Researcher: The target is the flagellar motor switch protein FliG C-terminal domain-containing protein from Parcubacteria group bacterium Gr01-1014_8, and the binder is a nanobody. Each chain is numbered sequentially from its first residue.
Target sequence: MDPQQLMAQGREMLVKELNLAHLTEEEQDQILDGLGEVLLRRVLLKMLELMPESERENFGKLFAAQDAEGMQAVVVKYIPNANDVIKAELRAGIDEHKRLVGEAVARDAASAPTP
Starting nanobody sequence: EVQLVESGGGTVQPGGSLRLSCEVSGTISRIILEGWDRQAPGKQRELVATIILGLFTDYADSVKGRFAISRDKDKNTVYLEMNNLKPEDTAVYYCDVLSFRLSKGTYKRSWGQGTQVTVSS

Here is the predicted structure of the unmutated complex.
């Protein structure tokens, strides 16, 4: 599957899971882009945690340079179960997002005026 | 979109100090990296200092121990404190950000217009 098809599938799955279908595409994009920063942060921090401390500086340099091949080489070498770790972190991040949204909705409902 | 405005460049003698500032505005919620590049005449642009994910700092070997990058979240401003400046630090310094858009699956790197730093006797 080419990268474009993969990205399209991921977007549609998130829109469905987060119940965003009723929103405009622009509104969906804003929510997804905000979530994207959180998910990327979670995954990268977990990778840094799992690799040897001596490799963290180099990995940071590779990320800053957008050197995807170099990053993949470090990950493959030091984190053999990285795909499973990434999936778990993405799931955890999505679930936390849903929990925080649910708390905000509940708080707003509790503040609603009495009939 | 992200807008970047650099300031604080100038001319100093060797051993001097400067503090560069970069005010960041626009769609800042997408930013995952903030930093400084530099480009000397006839040379390739190089990464000088980076704040990764708002948590980790990284430096080019040539500036370690002399330069310090920091961020003021309240002012959305990234600073580069440059100490013990050398003639080889002479360059245009660019504020540099990397944005990520999950909705599009894309990264975008943006730079400001740059600020000149000149170290001369």
All structures and effects here come from computation on modelled interfaces; none was measured in an experiment. Trial 1 is the mutation L55T, in CDR2 of the nanobody. What does it do?

Modeller: Predicted binding is essentially unchanged, so the starting sequence remains the best design so far. The binder's L55 rests against the target's L45, a helix residue. T55 is smaller and more polar, and it only grazes R41 and L45 of the target. Meanwhile the binder's Y107 picks up a contact with the target's Q66. The likely reading is that L55 contributes little here, since most of its contact can go at no visible cost.

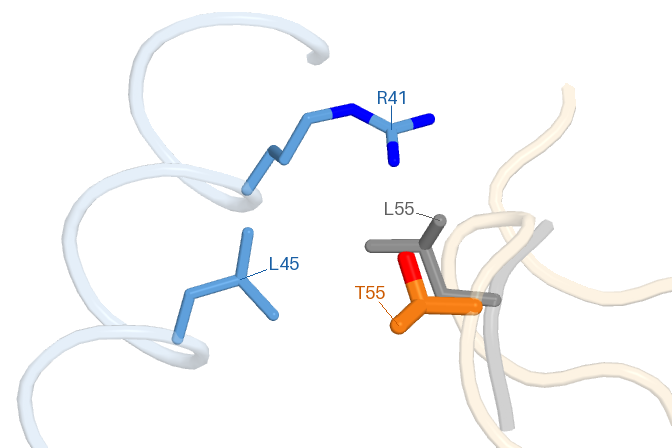
Close-up of L55T, with the old side chain in gray, the new one in orange and the target's R41 and L45 in blue. Throughout, dashed lines are the polar contacts of just the one model drawn; the description keeps to bonds found in a majority of the models.

Researcher: Trial 2 moves to CDR3, with the mutation L102R on the starting sequence. How does arginine fare there?

Modeller: It ranks far lower, and the starting sequence stays in place. L102 sits against L32 and G36 on the target's helices, while its backbone hydrogen-bonds to the target's D33. With R102 the model gives no reliable placement of the nanobody, so there are no new contacts to read. A long, charged side chain probably suits this nonpolar patch badly, even with an acidic residue close by.

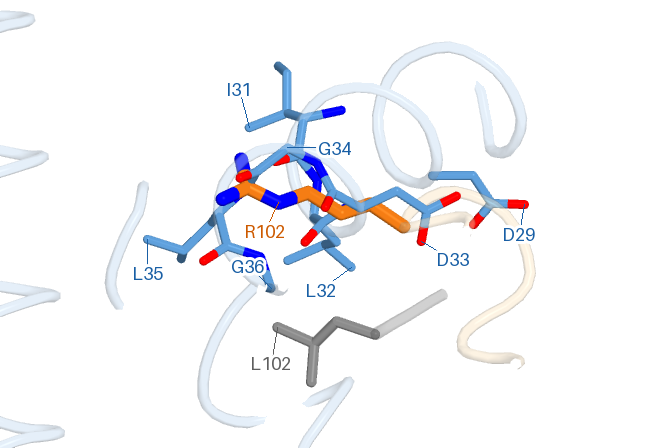
Close-up of L102R, the variant laid onto the earlier design's pose, with the target's D29, I31, L32, D33, G34, L35 and G36 drawn.

Researcher: Trial 3 is next door in CDR3: S103W, again on the starting sequence. Is there room for a large aromatic ring?

Modeller: The mutation is strongly disfavored by the calculation and isn't carried forward. S103 is small but busy. It lies against the target's D29 and L32, its backbone hydrogen-bonds to R11 and D33 of the target, and its side chain makes a further hydrogen bond to D33. For W103 the model finds no trustworthy binding arrangement. Bulk is the probable problem, because tryptophan is far larger than serine at a closely contacted spot.

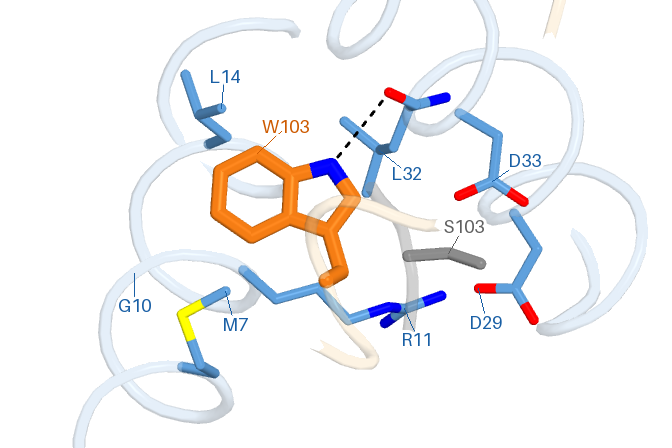
Close-up of S103W, with the target's M7, G10, R11, L14, D29, L32 and D33 drawn.

Researcher: Trial 4 is R109S, near the end of CDR3. What does the shorter side chain change?

Modeller: Predicted affinity decreases greatly, so R109 stays. In the best design so far, still the starting sequence, the R109 side chain hydrogen-bonds to the backbone of the target's A64. The S109 variant has no dependable predicted pose. Serine is polar too, but much shorter, so it may simply fail to span the distance that arginine covers.

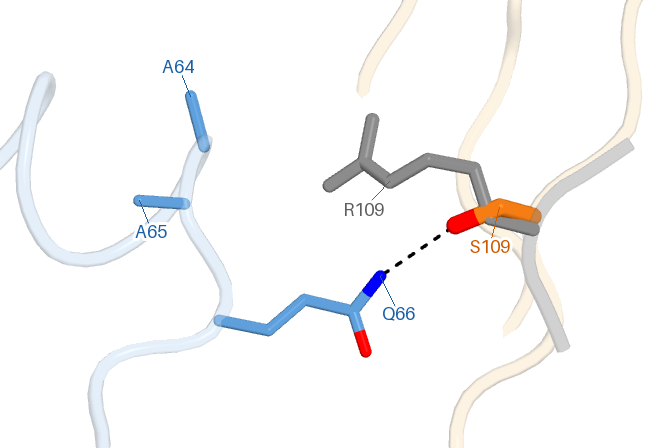
Close-up of R109S, with the target's A64, A65 and Q66 drawn.

Researcher: Trial 5 returns to position 103 with S103K. The target's D29 and D33 are both acidic, so does a positive charge help?

Modeller: No, this one ranks far lower as well, and S103 is kept. The serine's contacts with D29 and L32, and its hydrogen bonds to R11 and D33, are those described for the tryptophan trial. With K103 the model again can't settle the complex with any confidence. Tryptophan and lysine differ in charge but are both much larger than serine, so size is the simplest shared explanation. The target's R11, also positive, may add to the trouble.

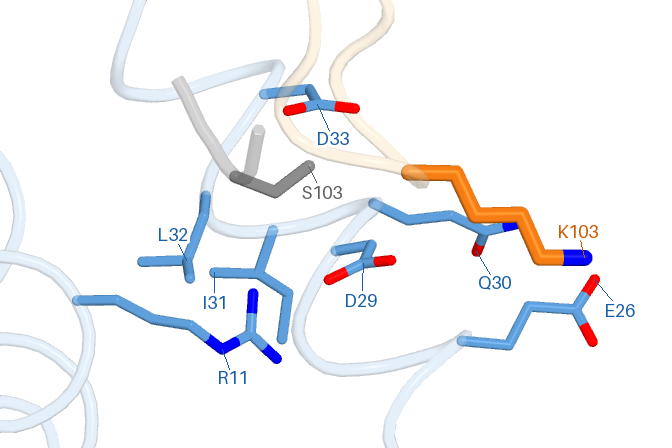
Close-up of S103K, the variant laid onto the earlier design's pose, with the target's R11, E26, D29, Q30, I31, L32 and D33 drawn.

Researcher: Trial 6 is L102T, a smaller and uncharged replacement at the position where arginine was tried. Does that go better?

Modeller: Predicted binding is again severely reduced, and the starting sequence holds its place. What's at stake is the same: L102's contact with L32 and G36 of the target, plus its backbone hydrogen bond to D33. T102 yields no confident placement either. Threonine carries no charge, but it is shorter and more polar than leucine, so it probably fills this nonpolar patch poorly.

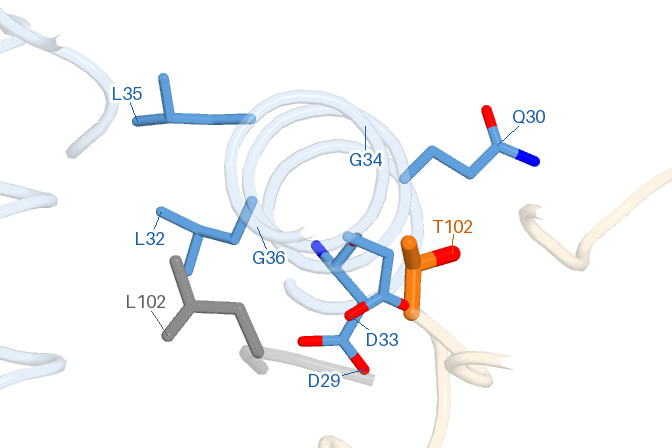
Close-up of L102T, the variant laid onto the earlier design's pose, with the target's D29, Q30, L32, D33, G34, L35 and G36 drawn.

Researcher: Trial 7 goes back to position 55 in CDR2, this time with L55D. What does an acidic side chain do there?

Modeller: It ranks far higher than the starting sequence and becomes the best design so far. L55 touched only the target's L45; D55 instead lies against the target's R41 and forms a salt bridge with it. Pairing opposite charges is a plausible source of the gain. Other contacts move too: the binder's L53 reaches the target's F63, and the binder's D58 is no longer close to the like-charged E57 of the target. The salt bridge may therefore not be the whole story.

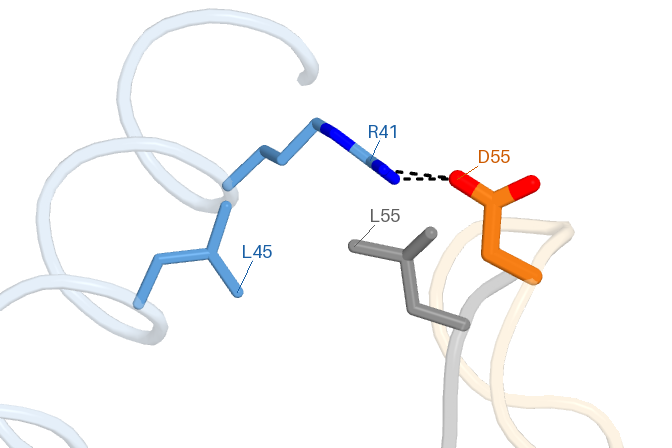
Close-up of L55D, with the target's R41 and L45 drawn.

Researcher: With D55 carried forward, trial 8 is R101S in CDR3. How much does that arginine matter?

Modeller: Predicted affinity stays about the same, so R101 is retained by default. R101 makes salt bridges with D29 and D33 on the target. S101 gives these up but hydrogen-bonds to D33. Elsewhere, the binder's K104 loses a salt bridge with the target's E25, and F100 loses its contact with L40. The remaining hydrogen bond may partly compensate, though the contacts alone would suggest a larger drop.

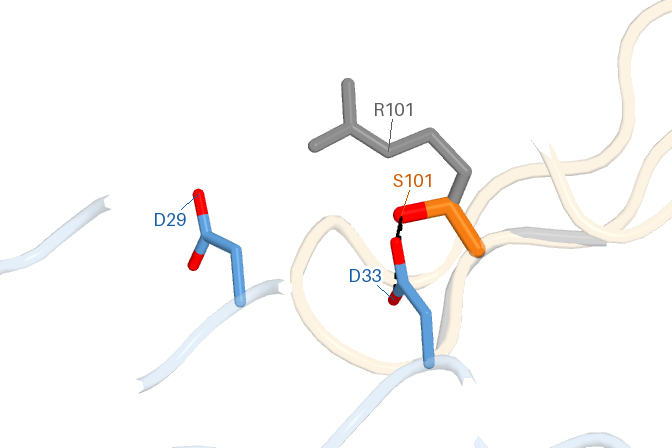
Close-up of R101S, with the target's D29 and D33 drawn.

Researcher: Trial 9 is L102Y, on the design carrying D55. Can an aromatic residue replace that leucine?

Modeller: It is heavily disfavored by the calculation, and L102 stays. This variant does have a readable pose. Y102 keeps the backbone hydrogen bond to the target's D33, touches M7, A8, L14, L32 and G36, and its side chain hydrogen-bonds to the backbone of M7 and Q9. Yet contact with the target's L35 is gone, and the binder's R101 loses its salt bridge with D29. The larger ring probably disturbs its surroundings, so more contacts at one position don't mean a better interface.

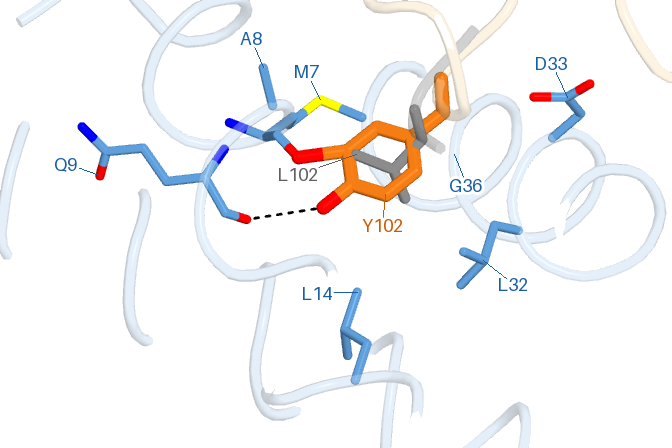
Close-up of L102Y, with the target's M7, A8, Q9, L14, L32, D33 and G36 drawn.

Researcher: Trial 10 is F56Y in CDR2, which adds only a hydroxyl group to the ring. Is that noticeable?

Modeller: Yes, it ranks lower, and the design with D55 remains the best so far. F56 lies against the target's L45, and Y56 touches both L45 and L48. The extra contact doesn't rescue it. A polar hydroxyl beside two leucines is a likely drawback. Nearby, the binder's L53 loses F63, and D58 again comes close to the target's E57, negative against negative.

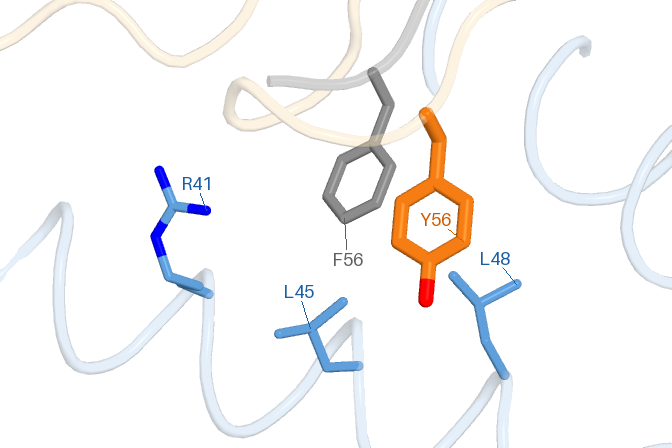
Close-up of F56Y, with the target's R41, L45 and L48 drawn.

Researcher: Trial 11 is S29P in CDR1. Does this residue meet the target at all?

Modeller: It has no steady contact with the target before or after, yet predicted binding is improved, and P29 joins D55 in the new best design so far. The contacts don't explain the gain. Proline restricts the backbone, so it may help hold the loop in a suitable shape, but that is only a guess.

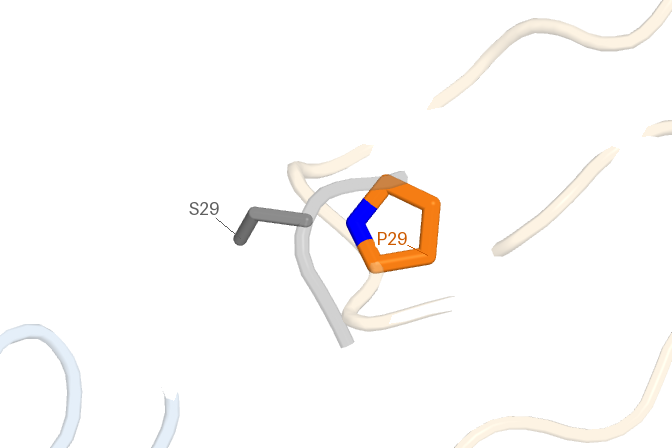
Close-up of S29P, where no target residue is close enough to be drawn.

Researcher: With P29 and D55 both in place, trial 12 is R30L, also in CDR1. What becomes of that arginine's role?

Modeller: Predicted affinity decreases sharply, and R30 is kept. In this design R30 lies against the target's D33 and G34 and forms a salt bridge with E37. L30 leaves the model without a reliable pose. Leucine can't pair with acidic residues, so losing the positive charge is the likely cause.

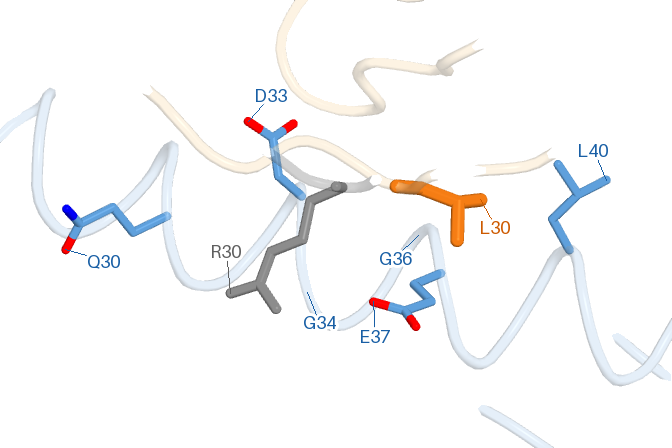
Close-up of R30L, with the target's Q30, D33, G34, G36, E37 and L40 drawn.

Researcher: Trial 13 is D58V in CDR2. Doesn't that discard a charged contact?

Modeller: It does, but the variant ranks higher, and V58 is carried forward with P29 and D55. D58 has a salt bridge with the target's K61; V58 gives that up and rests against G60 and K61. The binder's F56 also shifts, leaving L45 for L48 and G60, while Y107 touches Q66. Nonpolar contact may suit this spot better than the charge pair, but the movement around it makes a single cause hard to name.

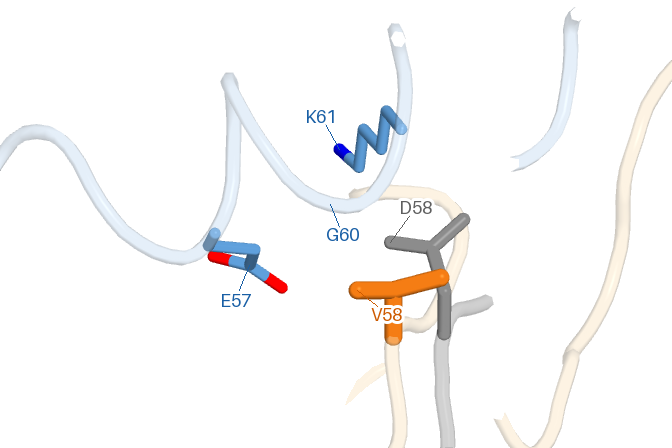
Close-up of D58V, with the target's E57, G60 and K61 drawn.

Researcher: Trial 14 tests position 30 again with R30G, which removes the side chain altogether. What does the calculation say?

Modeller: Predicted binding is reduced, though less drastically than with leucine, and R30 stays. The arginine touches D33, G34 and E37 of the target and has its salt bridge with E37. G30 barely reaches D33 and E37, while the neighboring P29 gains a contact with D33. Both replacements lack the positive charge, which fits the idea that this acidic patch favors arginine.

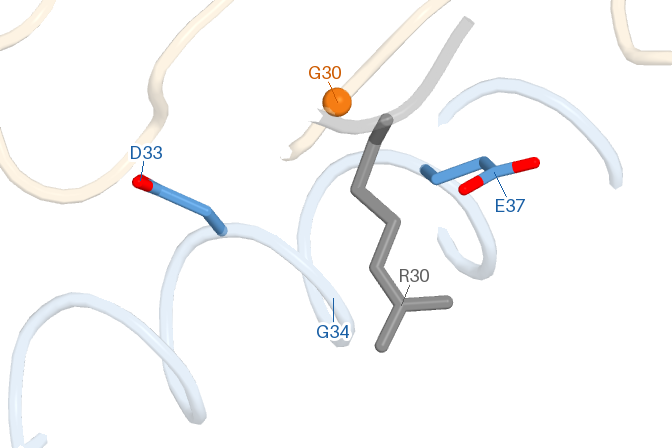
Close-up of R30G, with the target's D33, G34 and E37 drawn.

Researcher: Trial 15 is D55V, which removes the acidic residue introduced earlier. Does the design suffer?

Modeller: There's no clear change in rank, so D55 simply stays. The salt bridge with the target's R41 disappears, and V55 sits against L45 instead. Also, F56 of the binder now touches the target's E57. Nonpolar contact may make up for the lost charge pair in this version of the design. That tempers the earlier reading: D55 came with a large gain, but its salt bridge doesn't look indispensable.

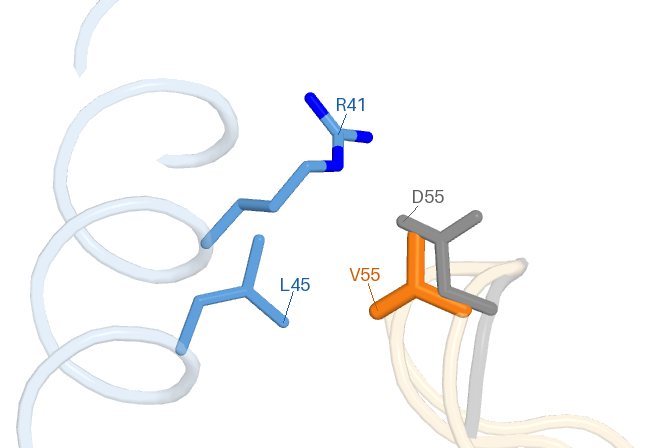
Close-up of D55V, with the target's R41 and L45 drawn.

Researcher: Trial 16 is F56L. Does position 56 need an aromatic ring?

Modeller: Apparently not: predicted affinity is roughly level, and F56 is retained. The phenylalanine rests against the target's L48, R56 and G60, whereas L56 only brushes L48. Losing that much contact without a penalty suggests the ring adds little. Leucine is nonpolar like phenylalanine, which may be why it is tolerated better than tyrosine was.

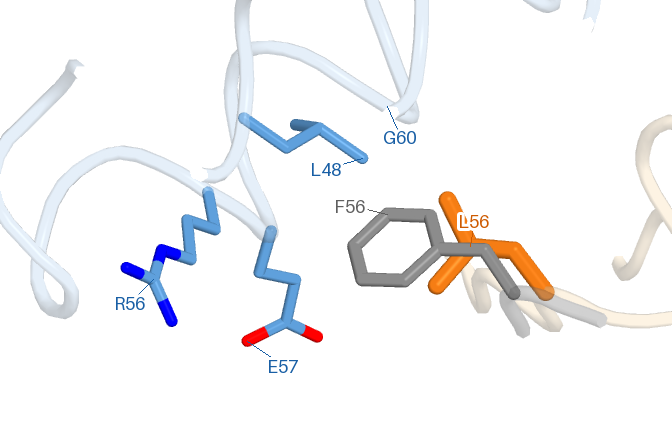
Close-up of F56L, with the target's L48, R56, E57 and G60 drawn.

Researcher: Trial 17 trims a CDR1 side chain with L33A. What is lost?

Modeller: Very little in rank, which holds steady, so the best design so far keeps L33. That leucine touches F63 and A64 on the target, and A33 has no steady contact. The binder's V58 gains E57 and F100 gains L40, which may offset the loss.

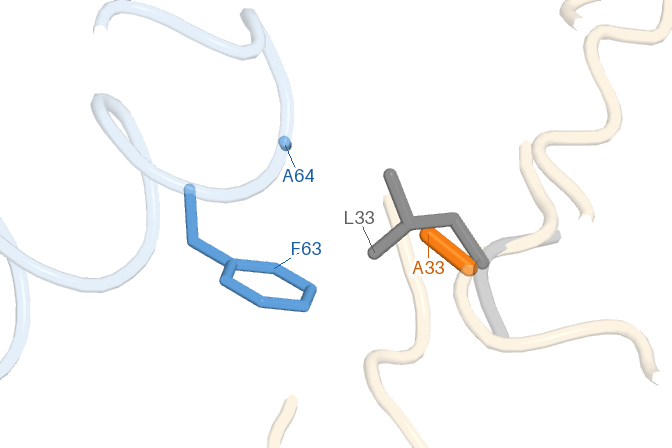
Close-up of L33A, with the target's F63 and A64 drawn.

Researcher: Trial 18 is Y107T in CDR3. Does the tyrosine earn its place?

Modeller: The calculation shows no real preference, and Y107 remains. Its contact with the target's loop residue Q66 vanishes, since T107 is smaller and touches nothing steadily. That contact is probably worth little.

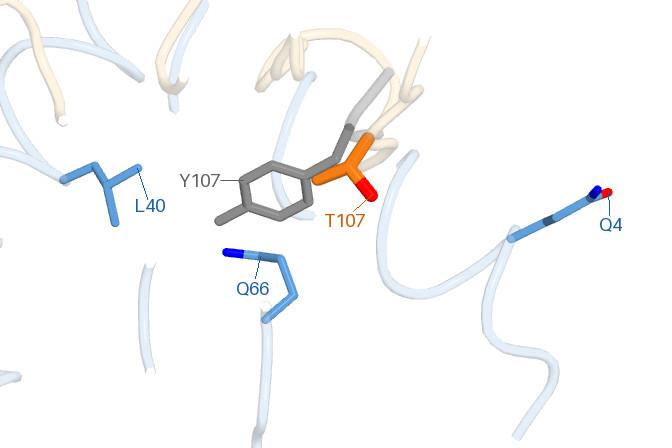
Close-up of Y107T, with the target's Q4, L40 and Q66 drawn.

Researcher: Which design stands as the overall best?

Modeller: The one combining S29P + L55D + D58V, which ranks far higher than the starting sequence and has a confidently modelled interface.
Final nanobody sequence: EVQLVESGGGTVQPGGSLRLSCEVSGTIPRIILEGWDRQAPGKQRELVATIILGDFTVYADSVKGRFAISRDKDKNTVYLEMNNLKPEDTAVYYCDVLSFRLSKGTYKRSWGQGTQVTVSS

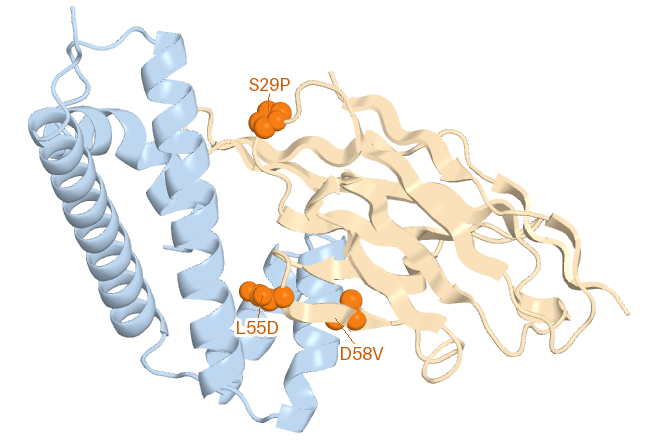
The whole final complex, with the target in pale blue, the nanobody in pale orange and the side chains that differ from the start as orange spheres.

Researcher: So what does this target want from a binder?

Modeller: The predictions favor a CDR3 that fits closely against the target's helices. Position 102 wants leucine against L32, L35 and G36: arginine, threonine and tyrosine all rank far lower. Position 103 wants a small residue such as serine beside D29, L32 and D33, and bulky replacements should be avoided. At 109, a long side chain able to hydrogen-bond to the backbone of A64 is favored over serine, the only alternative tried.

In CDR1, position 30 wants a positive charge facing D33 and E37. Proline at 29 helps for reasons the contacts don't show.

CDR2 is more forgiving. Aspartate at 55 can pair with R41 and came with a large gain, but valine later did as well. Valine at 58 is favored over aspartate near G60 and K61. Position 56 is best kept nonpolar, as leucine matches phenylalanine while tyrosine ranks lower.

Positions 33, 101 and 107 each tolerate a smaller side chain, so they look like places to vary for other reasons. Those swaps were tried singly, however, and nothing here shows that they can be combined safely.